# An antibody Fv against an MHC class I heavy chain

An arginine sits in a strand near the end of the target chain, two places from a glutamate, in a site that mixes charged and greasy side chains. The target is an MHC class I heavy chain from Roseobacteraceae, possibly a single domain of it. Every structure and binding change described here is a model's prediction rather than an observation.

Target: MSAEWINIQIMECEDVVGRAVTVFRQSDGTHQRYVLGNGRKVEANADGTFVIPESATELRVMGI

Starting Fv: VH: EVQLLESGGGLVQPGGSLRLSCAASGFTFSKYGMSWVRQAPGKGLELVSDIRLRLLNYATYYSDSVKDRFTISRDDSKNTLYLQMNSLRAEDTAVYYCTVIKGWYFDYWGQGTLVTVSS VL: DIQLTQSPSSLSASVGDRVTITCRASQSGSGSNRNPVHWYQQKPGKAPKLLIYRVSNLQSGVPSRFSGSGSGTDFTLTISSLQPEDFATYYCQHNQGNKFTFGGGTKVEIK

Predicted starting complex, target first:
Amino acid sequence: MSAEWINIQIMECEDVVGRAVTVFRQSDGTHQRYVLGNGRKVEANADGTFVIPESATELRVMGI
Amino acid sequence: EVQLLESGGGLVQPGGSLRLSCAASGFTFSKYGMSWVRQAPGKGLELVSDIRLRLLNYATYYSDSVKDRFTISRDDSKNTLYLQMNSLRAEDTAVYYCTVIKGWYFDYWGQGTLVTVSS
Amino acid sequence: DIQLTQSPSSLSASVGDRVTITCRASQSGSGSNRNPVHWYQQKPGKAPKLLIYRVSNLQSGVPSRFSGSGSGTDFTLTISSLQPEDFATYYCQHNQGNKFTFGGGTKVEIK
């Protein structure tokens, strides 16, 4: 039985040029992670920003 | 309609303390990062501090000029942003603006509250 | 730290003139950042207001005589036909990491 990751938060972000990017915070019951819609990894910075490590793309949560 | 109303400014002696407040309305306060930007008389704009929303653990930033003397905070239940200013110096004299952060820029600004630090 | 330098620091112009203000970042090619600038207008005795975001996007309610352009380290704000209400100080701003940095401002005065 593989761990099931459940979306516990959906964050609408933008990169610096205004490209919309959705970031999902997920939990498997014990751990949390951040991913894109296609499952690619997102890193959370201590300052509340995110980065896509693969491209070094900086993301920020845009308010609604 | 978005409104930001700063208060708590005034005349204070060097070494003194003040607490600024910014009452927000017309938007969902808890969903936005907030900041204080100041402007000394006849000078340009300087970021003082900012604070993220709850889902980002209220992460904060302080400019080097105010670090360890100023504390930014927010109370989402009261839609209010605060700036506690301790050990005030003459160079802290400025109009202090409350702002709403839209990711990379400042979307809305209050009208400011004047802080004068002078003996 | 990347500094923003605005030029000129002040200018005098007549109603109807075309006005160009520049904002230059001290470093070029900031990788994926691209360093887009945002522009603010501050009229005397008033708070700043957002004018243009991400180089060239006009904020709602901003007249079409305002335009922005640029890339890399060099950005411009243009007012195609200056109006009496446009006499103000203009600031550019960008981001470096989590830091918000303002230019020094350009004061536009009546000739």

Each chain is numbered sequentially. H: and L: mark the binder's heavy and light chains, while target residues, such as that arginine, R60, have no prefix. Each design is made from, and compared with, the incumbent, the best design so far.

## CDR-H2 and the light-chain loops

What happens with H:R52K/L:N33R? The design is predicted to bind far better and becomes the incumbent. H:R52 held its positive charge near R60, whereas lysine lies against D47 and hydrogen-bonds to its backbone, apparently displacing the bond from L:N98. L:R33 only grazes V16 and V17. The lysine's fit is a plausible explanation, but neither edit is tested alone.

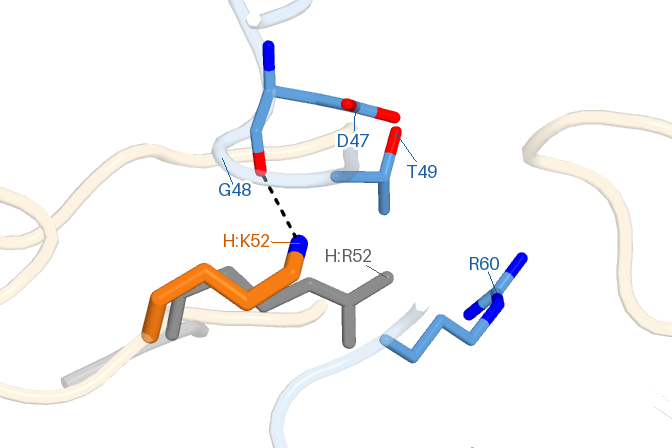
H:R52K near D47, G48, T49 and R60, with the old side chain gray, the new one orange and target residues blue. The close-ups each come from a single predicted structure, whose polar contacts are dashed; the discussion ignores those that don't recur across predictions.

How does L:Q59E, in CDR-L2, fare? It ranks far worse and is dropped. The glutamine has no steady contact with the target, yet with glutamate the model cannot place the binder confidently. The contacts do not explain this.

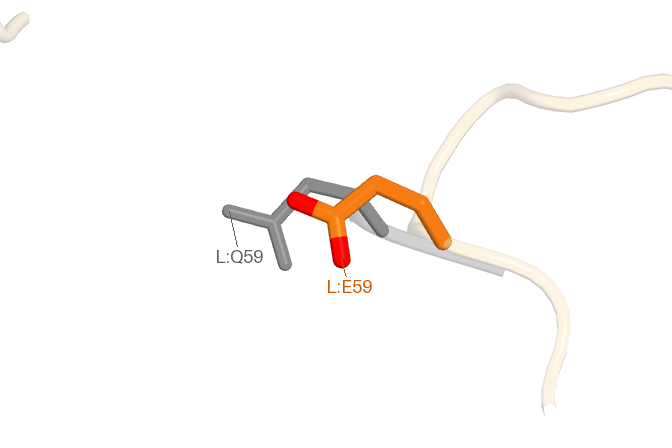
L:Q59E, with no target residue near enough to draw.

And H:L55I/L:R54T? This is expected to be a far weaker binder, with no reliable pose. H:L55 rests on Q9, M11 and I64 and bonds through its backbone to R25. L:R54 forms a salt bridge with E14 and lies over V17 and G18. Isoleucine branches closer to the backbone and threonine cannot supply the charge, so either could be responsible.

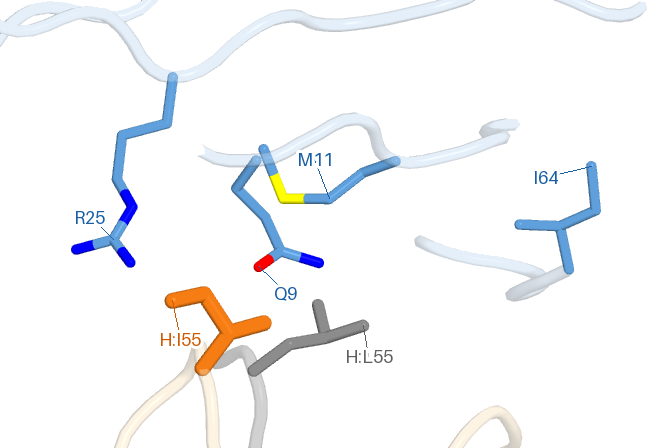
H:L55I beside Q9, M11, R25 and I64.

## The heavy-chain loops and CDR-L3

What about H:L55N/H:G103Y? By the model, the design is far less likely to bind, and its placement is uncertain. Asparagine puts a polar amide against a partly greasy patch. Tyrosine adds a ring in CDR-H3 where glycine's backbone bonds to R60. Poor matching and crowding are both possible.

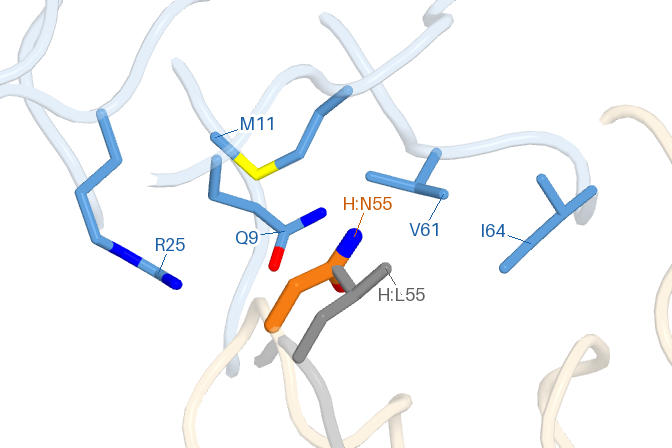
H:L55N laid onto the incumbent's pose, near Q9, M11, R25, V61 and I64.

Where does H:Y32S, in CDR-H1, leave us? It ranks worse, so tyrosine stays. The ring lay on G63, which serine no longer steadily reaches. H:L53 also leaves I64, and H:K52 comes near the like charge of R60. New contacts with E14 and E58 apparently do not make up for the looser hold on the target's tail.

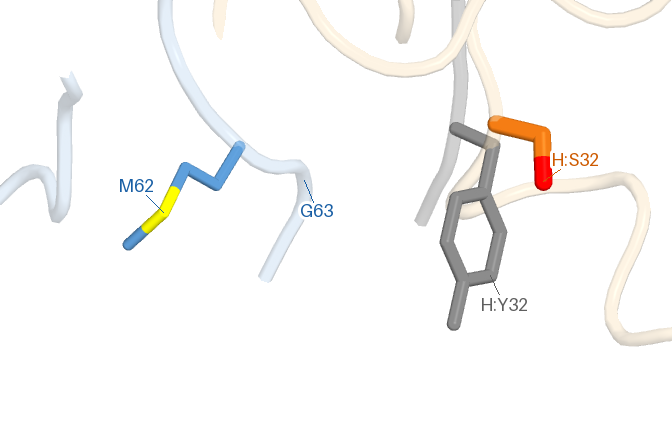
H:Y32S beside M62 and G63.

What does L:G97W do in CDR-L3? The design is predicted to bind worse. Tryptophan rests on E58, and its backbone bond goes there instead of to R60. H:G103 loses its own bond to R60, and H:L53 loses I64. The bulky ring seems to gain local contact by shifting the rest of the interface.

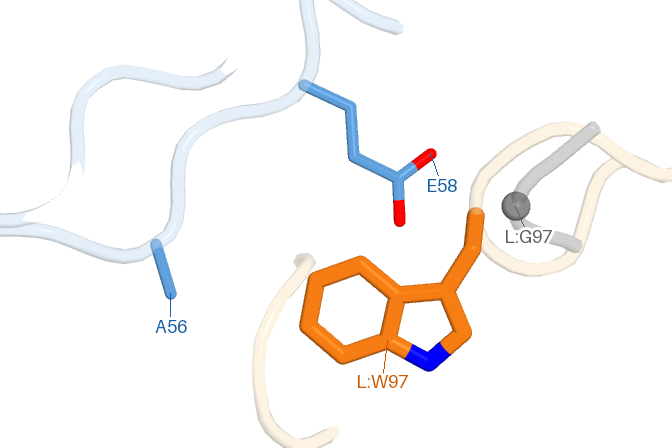
L:G97W near A56 and E58.

How about H:K52R/H:L56N, both in CDR-H2? The pair ranks far worse and yields no trustworthy pose. It undoes the lysine that fits against D47 and makes polar a leucine that covered F50 and V61. The starting design had arginine and still docked, which casts suspicion on the asparagine without isolating it.

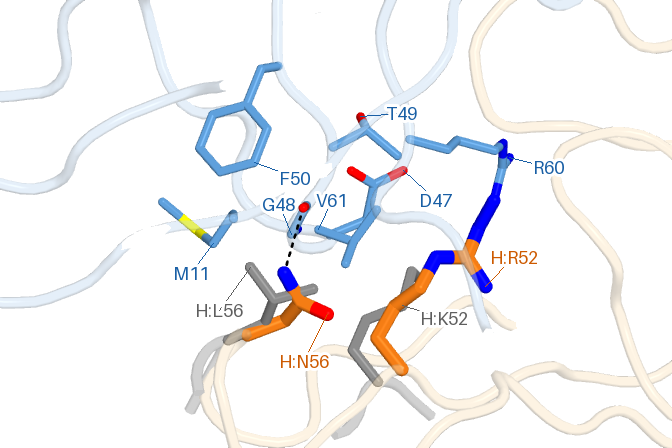
H:K52R/H:L56N among D47, G48, F50, R60 and V61.

And L:Q96R, back in CDR-L3? This is expected to be a stronger binder, and it takes over as incumbent. Glutamine made no steady contact, and arginine just brushes E58. L:R54 gains a bond to the V17 backbone, while H:L55 loses Q9 and H:W104 loses a bond to the E14 backbone. Attraction to the acidic E58 may help, though no salt bridge appears.

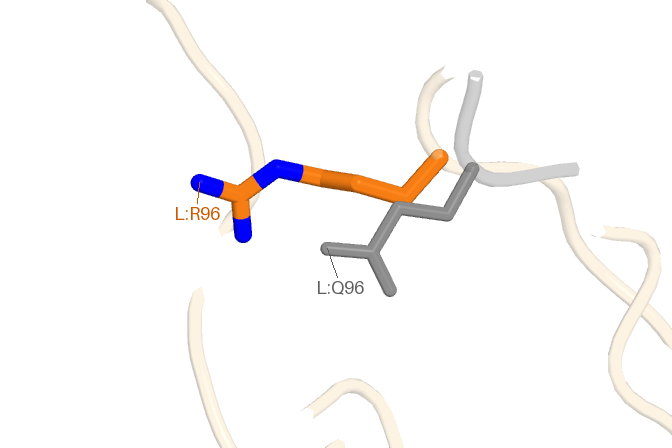
L:Q96R, with no target residue close enough to show.

## The rim and the greasy patches

What comes of L:R33Y/L:F100W? The design ranks worse and is set aside. Tyrosine settles on V16, where arginine had no steady contact, but tryptophan in CDR-L3 only skims R60, which phenylalanine had lain against. L:N95 and L:N98 gain bonds to R60 and D47, while H:K31, H:L53 and H:L55 all lose contacts with I64. The losses at R60 and the tail may outweigh the gains.

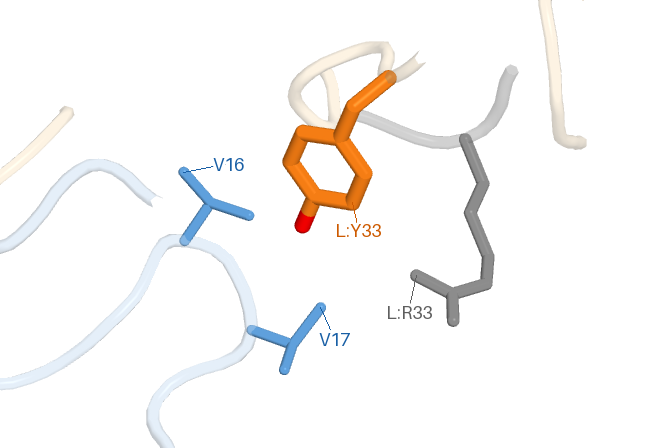
L:R33Y near V16 and V17, with the old binder laid onto the new pose.

What about H:L56F/L:R54A? It is predicted to bind far worse, with no dependable pose. Phenylalanine keeps the greasy character that suits F50 and V61 but may be too large. Alanine gives up both the E14 salt bridge and the bond to V17. The two effects cannot be separated.

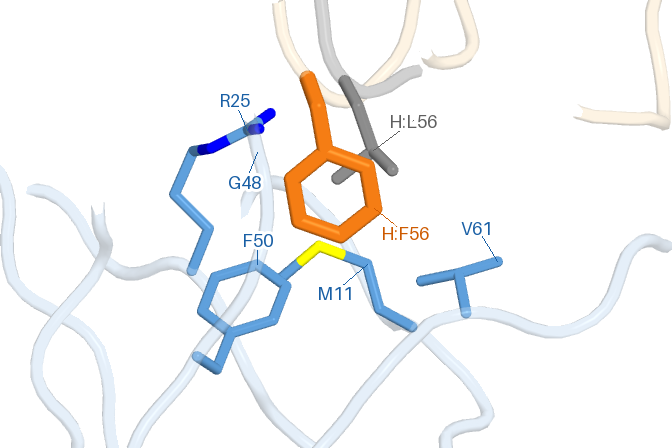
H:L56F laid onto the incumbent's pose, near M11, R25, G48, F50 and V61.

How does L:Q59E fare on the present incumbent? It is far less likely to bind, by the model, as before. This time there is a pose, in which glutamate makes no steady contact, H:L55 regains Q9 and L:R33 bonds to the A56 backbone. None of that explains the drop. Added negative charge facing an acidic target is one guess.

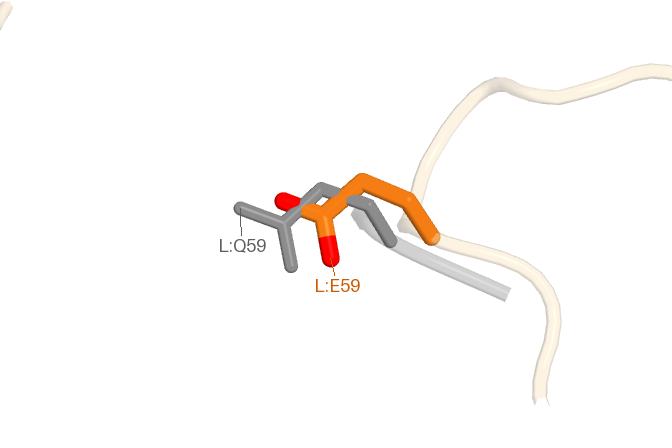
L:Q59E, again with no target residue within drawing range.

## CDR-H3 and CDR-H2

What happens with H:K52Q/H:W104Q? The design ranks far worse, and the model finds no convincing pose. Glutamine removes the positive charge beside D47. It also replaces a tryptophan that spans D15, V16, E58, L59, R60 and M62 and bonds to the D15 backbone. A small amide probably cannot cover that surface, though both edits may contribute.

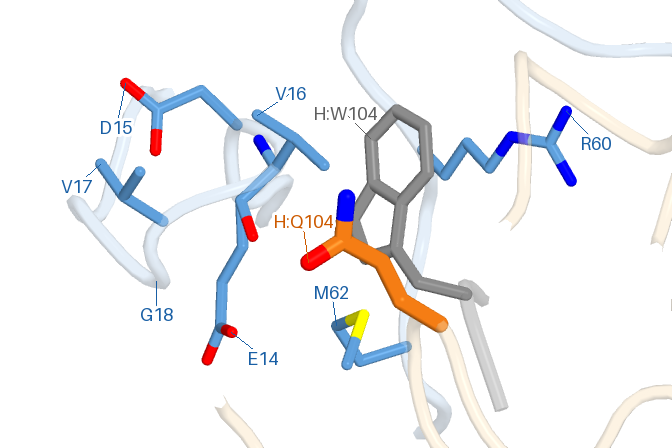
H:W104Q laid onto the incumbent's pose, near E14, D15, V16, R60 and M62.

And H:G103D on its own? It is expected to be a far weaker binder, again without a settled pose. Aspartate might seem a natural partner for R60, but glycine makes its bond through the backbone. Together with the earlier tyrosine design, this suggests little room for a side chain, or a loop shape that needs glycine.

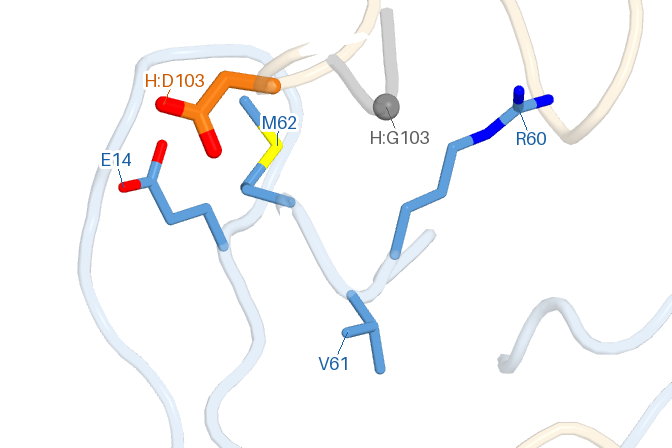
H:G103D laid onto the incumbent's pose, near E14, R60, V61 and M62.

What does H:L56V/H:N57F do? The design is predicted to bind better and becomes the incumbent. Valine keeps F50 and trades V61 for G48. Phenylalanine lies against R25, which asparagine hardly reached, and aromatic rings pair well with arginine's flat, charged tip. H:K31 moves its backbone bond from I64 to G63, H:L53 and H:L55 leave I64, and the Q9 and E14 contacts lost with L:Q96R return. The credit belongs to the pair.

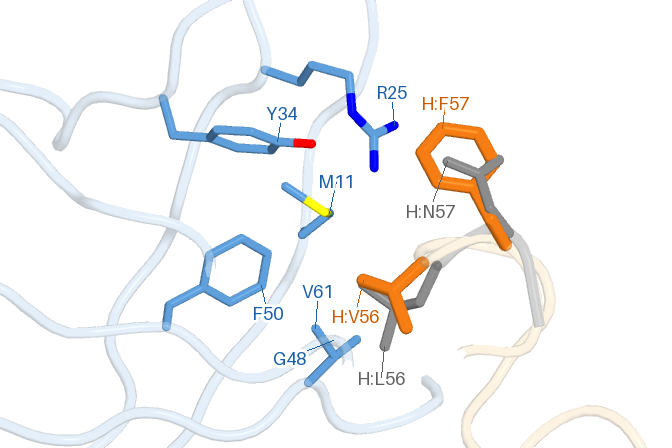
H:L56V/H:N57F among R25, Y34, G48, F50 and V61.

How about H:K31M/H:W104N? By the model, it is far less likely to bind, and no firm pose emerges. H:K31 lies on G63 and I64 and bonds backbone to backbone, which methionine could in principle preserve. Asparagine cannot match the tryptophan's reach from D15 to R60, making it the likelier cause.

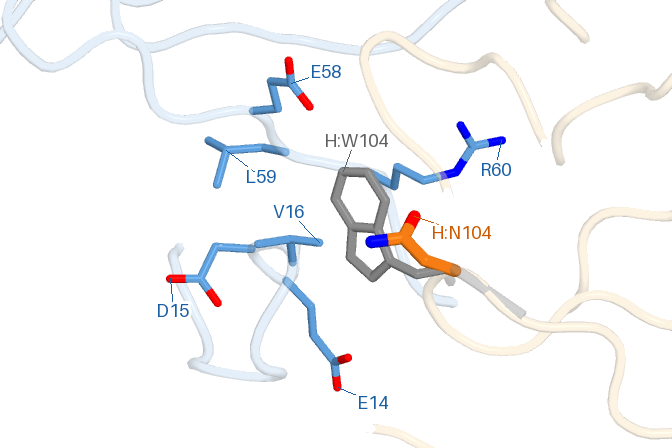
H:W104N laid onto the incumbent's pose, near E14, D15, V16, E58, L59 and R60.

And H:W104G alone? It ranks far worse, with no credible pose. Glycine removes the ring that bridged D15 and V16 to E58, L59 and R60, along with its ring NH, a hydrogen-bond donor. Losing this side chain is enough by itself, which fits both paired designs that replaced it.

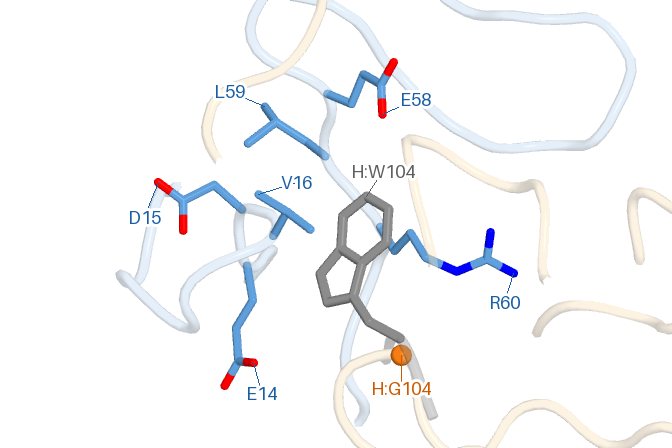
H:W104G laid onto the incumbent's pose, beside E14, D15, V16, E58, L59 and R60.

## The whole interface

The best design carries H:R52K/H:L56V/H:N57F/L:N33R/L:Q96R. It is predicted to bind far better than the start, with a confidently modelled interface.

Its sequence: VH: EVQLLESGGGLVQPGGSLRLSCAASGFTFSKYGMSWVRQAPGKGLELVSDIKLRLVFYATYYSDSVKDRFTISRDDSKNTLYLQMNSLRAEDTAVYYCTVIKGWYFDYWGQGTLVTVSS VL: DIQLTQSPSSLSASVGDRVTITCRASQSGSGSRRNPVHWYQQKPGKAPKLLIYRVSNLQSGVPSRFSGSGSGTDFTLTISSLQPEDFATYYCQHNRGNKFTFGGGTKVEIK

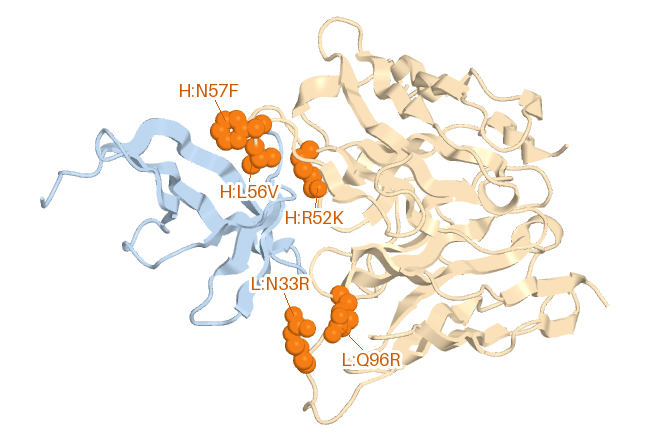
The final complex, with the target pale blue, the binder pale orange and side chains that differ from the start as orange spheres.

What does this target want? Above all, the predictions favor tryptophan at H:104, reaching from E14, D15 and V16 to R60, with glycine beside it at H:103. R60 is held by that glycine's backbone, a salt bridge from H:D50 and the ring of L:F100.

In CDR-H2 they favor lysine at H:52 against D47, although it too ends up near R60, along with leucine at H:55, a modest aliphatic side chain at H:56 on F50, and an aromatic ring at H:57 on R25. These preferences come from paired edits and are less certain, as is arginine at L:54 over V17 and G18. Single edits support arginine at L:96 near E58 and tyrosine at H:32 by the target's tail.

The predictions count against shrinking H:W104, adding bulk at L:97, and placing an acid at H:103 or L:59, even though the last makes no steady contact with the target.